The target is a DUF5130 domain-containing protein from Actinoplanes.

Target sequence: MTSGEAVVTDRESPFTTRQLLRLDEALRLADQATGLTFSIYLGELAEPIRESAEKLHSEIVDPHRAVLLAVSPSQRRLEIVTGDEARKRITDRDAKLAAFGMAGSFSGGDLIGGLMIGLDQLASHAGRS

Starting minibinder sequence: SEGDPFGEASRQAYRLADAARRSGALGPELRRFERRLERVERRAMDAEDADYEEAEEFARRYRRIRDALRAALRR

This is the structural model for those sequences.
């Protein structure tokens, strides 16, 4: 991700301006609480999706402390990618469980709610910096 | 929290198993439920990415275990 914004989409966002502001605030608070950098990509991902998410993650500022939520509603899949320092705080198990939790919410049509809950769960696992 | 059917199903099932273990309920039968929970979690961990349909399937499996555990505890 080449943008400095915490939420990046591949086309027009499915979120209202108010929803985007809520997501940005939640991401900023999670960053502040944990000392990590949380970001969301919303859009299509080239297959293999894991590799594409890892490439996006590698482009984030300070990727070692970055946590990327890469969500593709059109493909009905998502990945959570953690840098090596972030992975010490949020284990691969924690990330996988959060990812399936969000996937379940997204399957029910609740994109914003799933993201808010998933972000809270990940920040909680990370703890305070 | 209402919007997390996978996590809700998982947490409910594990909480019941934990409560049963602390209370000594079900005796050896409890270990069978615990192994079923462990198997679902292992399958989720082995998935390459989080697919919406797999999340629904895992939630259903956790709910079946939760319901079976509830039924066993009521006997």
């Amino acid at each position: 991700m080449t943008s400095g914004e915490a939420v990046v989409t591949d086309r027009e966002s499915p979120f209202t301006t108010r929803q985007l502001l809520r997501l940005d605030e939640a991401l900023r608070l999670a960053d502040q609480a944990t000392g990590l950098t949380f970001s969301i990509y919303l859009g299509e991902l080239a297959e293999p999706i894991r590799e594409s998410a890892e490439k996006l993650h590698s482009e984030i500022v300070d990727p070692h402390r970055a946590v990327l939520l890469a969500v593709s509603p059109s493909q009905r899949r998502l990945e959570i990618v953690t840098g090596d320092e972030a992975r010490k705080r949020i284990t691969d198990r924690d990330a996988k469980l959060a990812a399936f939790g969000m996937a379940g919410s997204f399957s029910g049509g609740d994109l914003i709610g799933g993201l808010m809950i998933g972000l809270d769960q990940l920040a909680s696992h990370a703890g305070r910096s | 929290s209402e919007g997390d059917p996978f996590g809700e199903a998982s947490r409910q099932a594990y909480r019941l198993a934990d409560a049963a273990r602390r209370s000594g309920a079900l005796g050896p039968e409890l270990r069978r439920f615990e192994r079923r929970l462990e198997r679902v979690e292992r399958r989720a961990m082995d998935a390459e990415d989080a697919d919406y349909e797999e999340a629904e399937e895992f939630a259903r499996r956790y709910r079946r275990i939760r319901d079976a555990l509830r039924a066993a505890l009521r006997r």

All structures and effects described here are computed predictions, not experimental measurements.

## Round 1: position 41

Q: What does Glu41→Leu do in the binder's second helix?

A: Computed binding goes down sharply, and the starting sequence remains the working design. Glu41 forms a salt bridge with target Arg93, which uncharged leucine cannot do. The variant has no reliable modelled placement on the target, so its contacts are unknown, but losing the charge pair is a plausible cause.

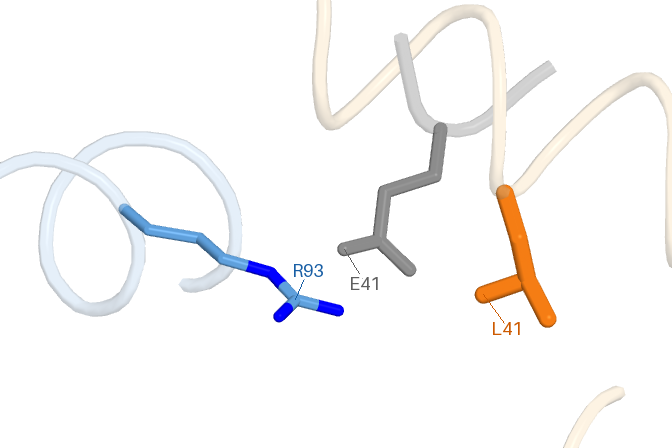
Glu41→Leu beside target Arg93, with the old side chain gray, the new one orange and the target's residues blue. Each close-up shows one of several predicted models, with close polar atoms joined by dashes; the text goes by what most predictions agree on, which may be fewer bonds.

## Round 2: position 50

Q: How does Ala50→Val fare in the loop between the binder's second and third helices?

A: Predicted affinity increases, and Val50 joins the working design. Like alanine, valine makes a backbone-to-backbone hydrogen bond with target Leu78 and rests against Leu78, Ala99 and Phe100. Its extra methyl groups probably fill this hydrophobic site more completely. Nearby, binder Asp49 stops packing against target Glu79.

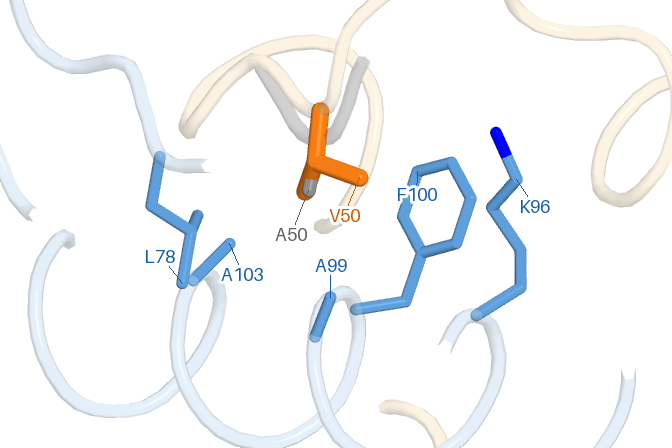
Ala50→Val among target Leu78, Lys96, Ala99, Phe100 and Ala103.

## Round 3: position 44

Q: What follows from Ala44→Met in the binder's second helix?

A: The substitution is predicted to stabilize the complex and is carried forward. Alanine reaches only target Phe100, whereas the long, flexible methionine also reaches Leu97, likely covering more of this nonpolar patch. The binder's neighboring residues adjust: Met45 gives up its contact with Leu97, and Glu41 now packs against target Arg93.

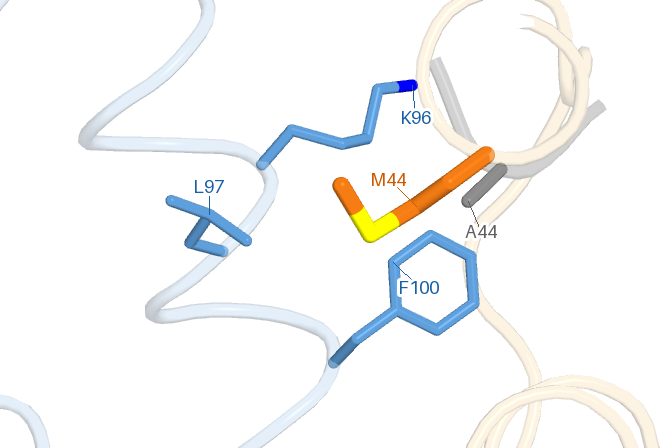
Ala44→Met with target Lys96, Leu97 and Phe100.

## Round 4: position 50

Q: What is the effect of Val50→Tyr in the binder's loop?

A: It is predicted to be very harmful, so valine stays. The variant cannot be placed on the target with confidence. Tyrosine's ring is probably too large for the space that valine occupies among target Leu78, Ala99 and Phe100, and making room could pull apart the backbone hydrogen bond with Leu78.

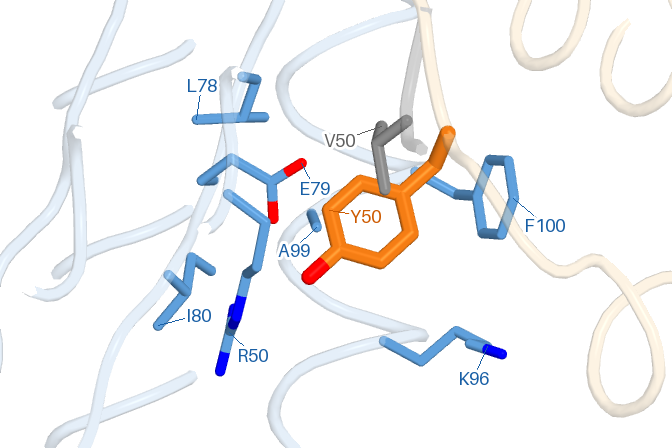
Val50→Tyr with target Arg50, Leu78, Glu79, Ile80, Lys96, Ala99 and Phe100.

## Round 5: positions 50, 53 and 56

Q: What happens when the binder takes Val50→Leu in the loop together with Glu53→Arg and Glu56→Ser in the third helix?

A: Predicted affinity decreases steeply, and none of these substitutions is kept. No trustworthy model of the complex emerges. Leucine may crowd valine's site, Arg53 puts a like charge where glutamate formed a salt bridge with target Arg76, and serine may be too short to keep Glu56's hydrogen bond and packing with target Ser107. Because they arrive together, the blame cannot be assigned to any one.

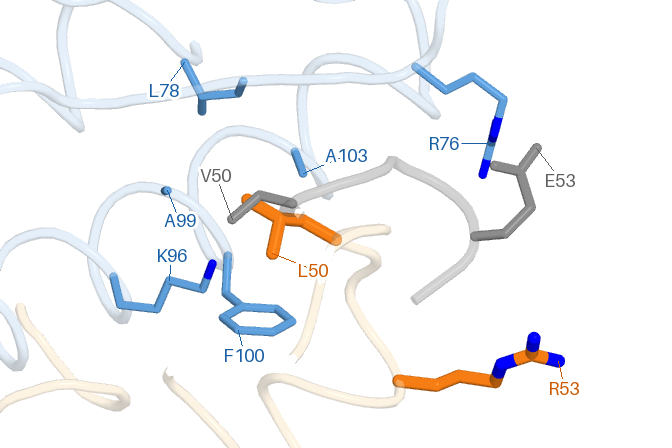
Val50→Leu and Glu53→Arg with target Arg76, Leu78, Lys96, Ala99, Phe100 and Ala103.

## Round 6: position 48

Q: How does the complex respond to Glu48→Phe in the binder's loop?

A: The substitution is predicted to destabilize it greatly and is dropped. In the working design, Glu48 only grazes target Glu79, while phenylalanine lies against the target's Pro48 and Arg50. These new contacts do not explain the loss, although reaching them with a bulky ring might distort the loop.

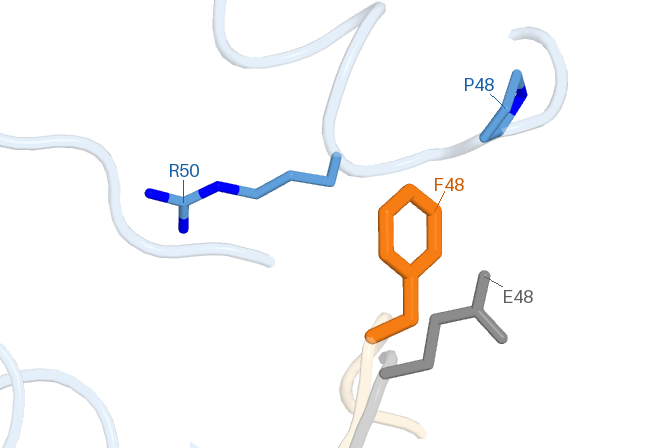
Glu48→Phe with the target's Pro48 and Arg50.

## Round 7: position 47

Q: What does Ala47→Met do at the start of the same binder loop?

A: It is predicted to be harmless but no real help, so alanine stays. Either residue lies against target Phe100 and hydrogen-bonds to target Lys96 through its backbone, a bond that needs no particular side chain. Contacts shuffle nearby, with binder Met44 reaching Lys96 and binder Asp49 shifting its packing from target Arg77 to Glu79, to no net effect.

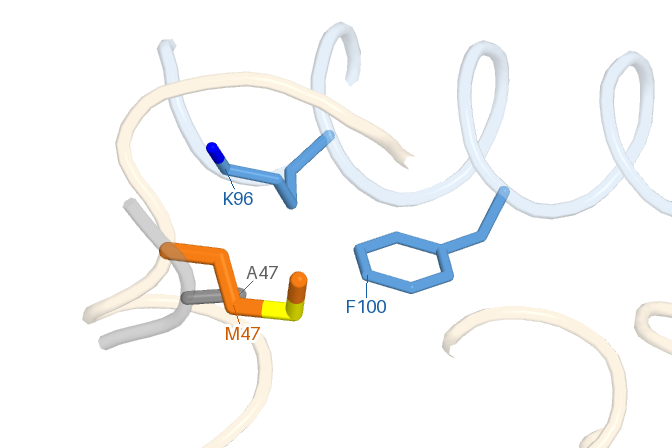
Ala47→Met beside target Lys96 and Phe100.

## Round 8: position 54

Q: What comes of Glu54→Ile in the binder's third helix?

A: Computed binding goes down, and the working design keeps Glu54. Glutamate hardly reaches target Phe100, while isoleucine packs against it, so the contacts alone do not account for the result. One possibility is that isoleucine, which branches close to the backbone, fits awkwardly at this point in the helix.

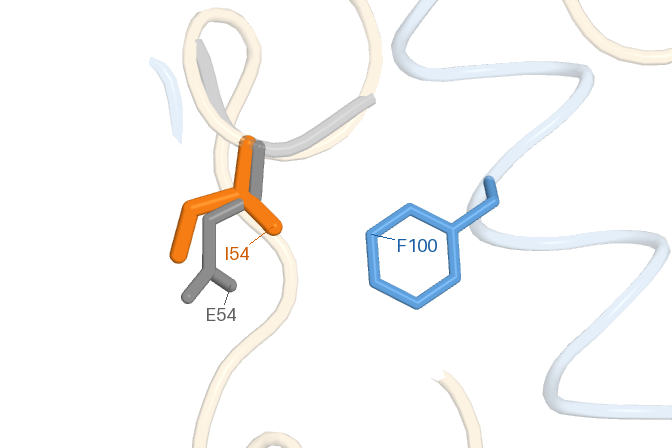
Glu54→Ile next to target Phe100.

## Round 9: position 51

Q: How does Asp51→Ser fare just before the binder's third helix?

A: It is predicted to be helpful, and Ser51 enters the working design. Aspartate only brushes target Arg76, Arg77, Phe100 and Ala103, and serine does much the same without Phe100. No new contact explains the gain. A small, neutral side chain may simply sit more comfortably in this acidic stretch of the binder.

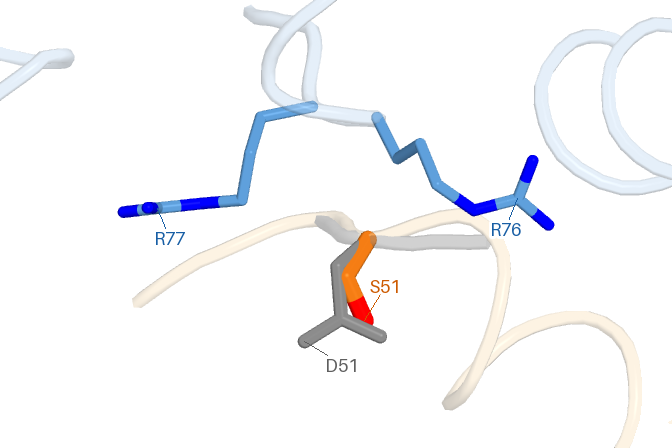
Asp51→Ser near target Arg76 and Arg77.

## Round 10: position 55

Q: What is the result of Ala55→Lys in the binder's third helix?

A: Computed binding drops a long way, so alanine is retained. Its methyl group sits against target Phe100 and Ala103, while the position of the lysine variant on the target is uncertain. Where helices meet so closely, there is probably no room for a long side chain and no partner for its charge.

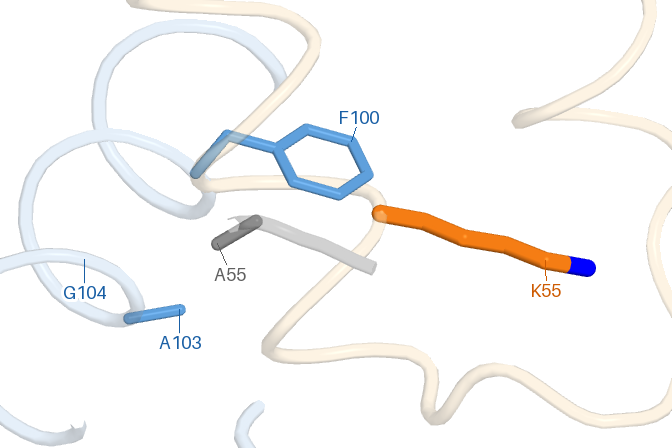
Ala55→Lys, with the variant laid onto the earlier design's pose, beside target Phe100, Ala103 and Gly104.

## Round 11: position 52

Q: What does Tyr52→Val do at the start of the binder's third helix?

A: Predicted affinity decreases, and Tyr52 stays. Valine preserves the backbone-to-backbone hydrogen bond with target Arg76 and still touches Arg76, Phe106 and Ser107, but it loses Ala103. The broad tyrosine ring likely fills the space between the target's strand and helix better. Farther away, binder Asp4 gains contact with target Gly101, and binder Pro5 leaves target Gly104.

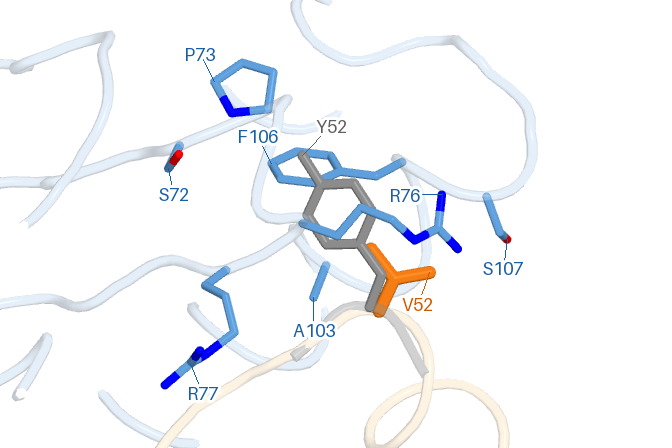
Tyr52→Val among target Ser72, Pro73, Arg76, Arg77, Ala103, Phe106 and Ser107.

## Round 12: position 6

Q: What is the effect of Phe6→Tyr in the binder's first helix?

A: The substitution is predicted to be harmful and is not adopted. Phenylalanine lies across target Leu97, Phe100 and Gly101, and tyrosine keeps only Phe100 and Gly101. The added hydroxyl may be poorly accommodated on this nonpolar surface, where it finds no hydrogen-bonding partner on the target.

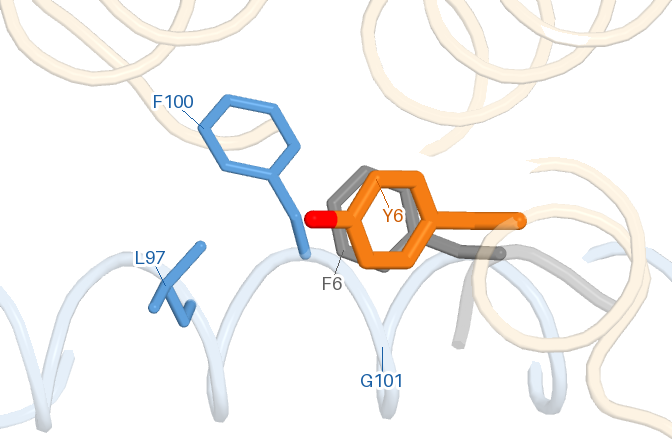
Phe6→Tyr with target Leu97, Phe100 and Gly101.

## Round 13: positions 10, 54 and 58

Q: What happens with Ser10→Arg in the binder's first helix, combined with Glu54→Arg and Phe58→Ile in its third?

A: Computed binding goes up, and all three pass into the working design. Ser10 has no lasting contact with the target, but arginine reaches Leu97, probably with the nonpolar part of its side chain, despite approaching the like charge of target Arg93. Arg54 packs against target Phe100, while Ile58 largely gives up the contact that Phe58 had there. Binder Phe6 also loses target Leu97, and binder Pro5 loses target Gly104. This round cannot show which substitution supplies the gain.

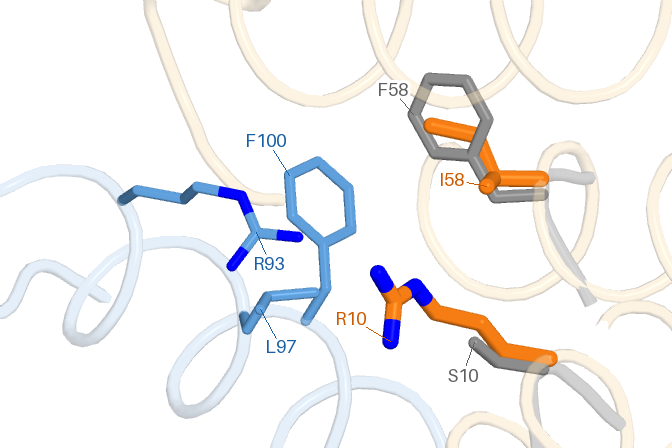
Ser10→Arg and Phe58→Ile with target Arg93, Leu97 and Phe100.

## Round 14: position 6

Q: How does Phe6→Leu fare in the binder's first helix?

A: Predicted affinity is essentially unchanged, and Phe6 remains. Leucine keeps target Phe100 but loses Gly101, while binder Asp4 gains a hydrogen bond to target Gln121. With Arg10 now covering target Leu97, a nonpolar side chain against Phe100 appears to be enough here, even without a ring.

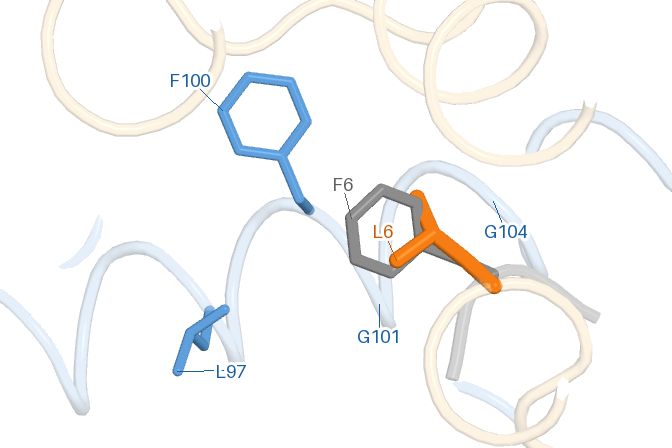
Phe6→Leu with target Leu97, Phe100, Gly101 and Gly104.

## Round 15: position 54

Q: What follows from Arg54→Gly in the binder's third helix?

A: Computed binding holds about level, and the working design keeps Arg54. Glycine all but loses arginine's contact with target Phe100, so that packing seems to contribute little. This suggests that the gain in round 13 comes from position 10, position 58 or the removal of Glu54, rather than from the Arg54 side chain itself.

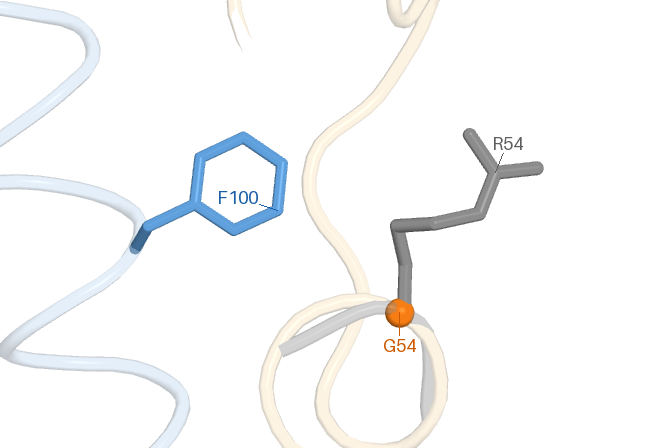
Arg54→Gly beside target Phe100.

## Round 16: positions 3, 6 and 58

Q: What do Gly3→Asp near the binder's N-terminus, Phe6→Met in its first helix and Ile58→Leu in its third do together?

A: They are predicted to destabilize the complex, and all are left behind. Asp3 keeps the backbone hydrogen bond to target Ser105 and takes over the contact with target Ile117 from binder Asp4, but it brings a negative charge close to target Asp110. Met6 keeps target Phe100 and loses Gly101, while Leu58 packs against Phe100. Elsewhere, Asp4 gains a hydrogen bond to target Gln121, and binder Glu53 stops packing against target Arg76. Charge repulsion is a reasonable suspect, though no variant isolates it.

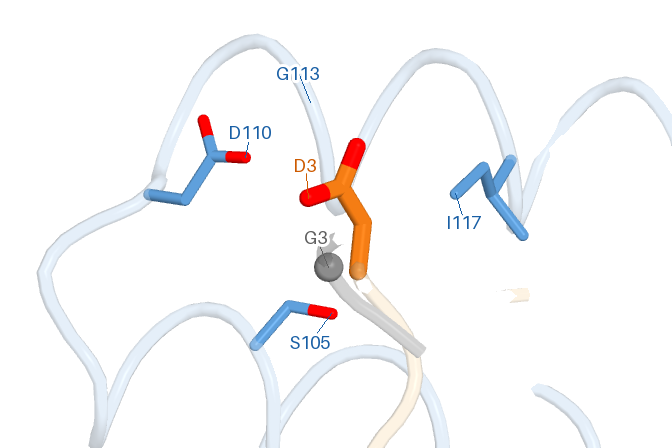
Gly3→Asp with target Ser105, Asp110, Gly113 and Ile117.

## Round 17: position 52

Q: What does Tyr52→Val do in the binder's third helix, now that Arg10, Arg54 and Ile58 are present?

A: Computed binding goes down again, so tyrosine is kept. As before, valine holds the backbone hydrogen bond with target Arg76 but loses Ala103. This time binder Met45 and Glu53 also lose their packing against target Leu97 and Arg76, respectively, while binder Asp4 gains a hydrogen bond to target Gln121. The same local loss in both backgrounds supports the idea that this site favors a large side chain.

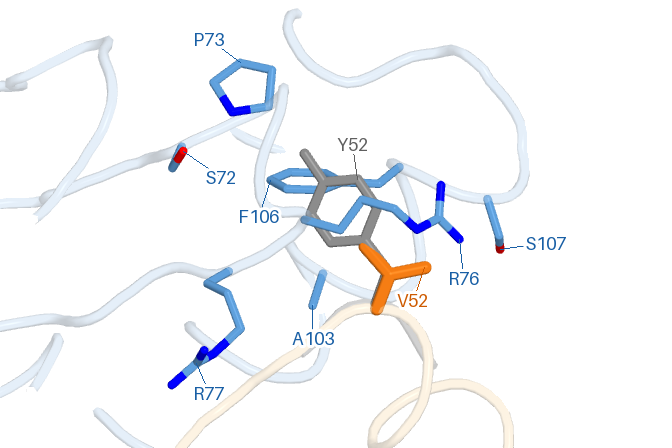
Tyr52→Val in the updated binder, among target Ser72, Pro73, Arg76, Arg77, Ala103, Phe106 and Ser107.

## The resulting design

The best design overall is the one from round 13, carrying Ser10→Arg, Ala44→Met, Ala50→Val, Asp51→Ser, Glu54→Arg and Phe58→Ile. Its predicted binding is far better than that of the starting design, and its interface is modelled with confidence.

Final sequence: SEGDPFGEARRQAYRLADAARRSGALGPELRRFERRLERVERRMMDAEDVSYERAEEIARRYRRIRDALRAALRR

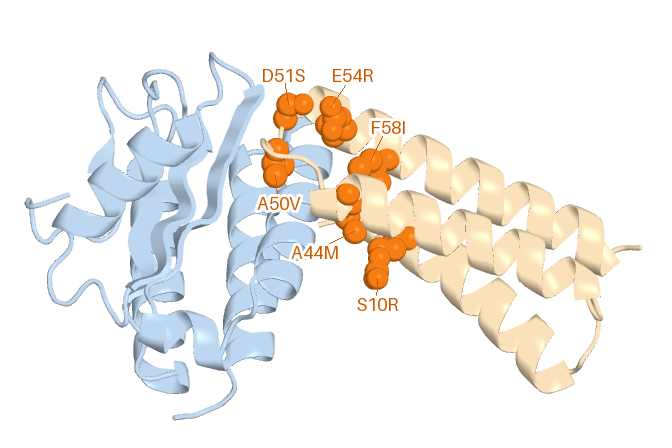
The whole final complex, with the target pale blue, the binder pale orange and the side chains that differ from the start shown as orange spheres.

## What the target wants from a binder

The predictions favor well-fitted nonpolar side chains around target Phe100 and Leu97. On the binder, that means methionine at 44, valine at 50, a small alanine at 55 and phenylalanine or leucine at 6. Tyrosine is preferred to valine at 52, where it spans target Arg76, Ala103, Phe106 and Ser107. Binder positions 50 and 52 also anchor the loop through backbone hydrogen bonds to target Leu78 and Arg76.

Around this core, the favored design pairs acidic residues with the target's arginines: Glu41 with Arg93, Asp49 with Arg77 and Glu53 with Arg76. Only Glu41 is tested alone, and replacing it with leucine is predicted to be very costly. Serine is favored over aspartate at binder position 51, while Arg10 and Ile58 are supported only as part of a combination.

The predictions argue against tyrosine at binder positions 6 and 50, phenylalanine at 48, isoleucine at 54 and lysine at 55. Placing like charges beside target Arg76 or Asp110 is also suspect, on weaker evidence from combined substitutions. Extra bulk brings no predicted benefit at binder position 47 or 54, so the favored approach is to match each side chain to the space available.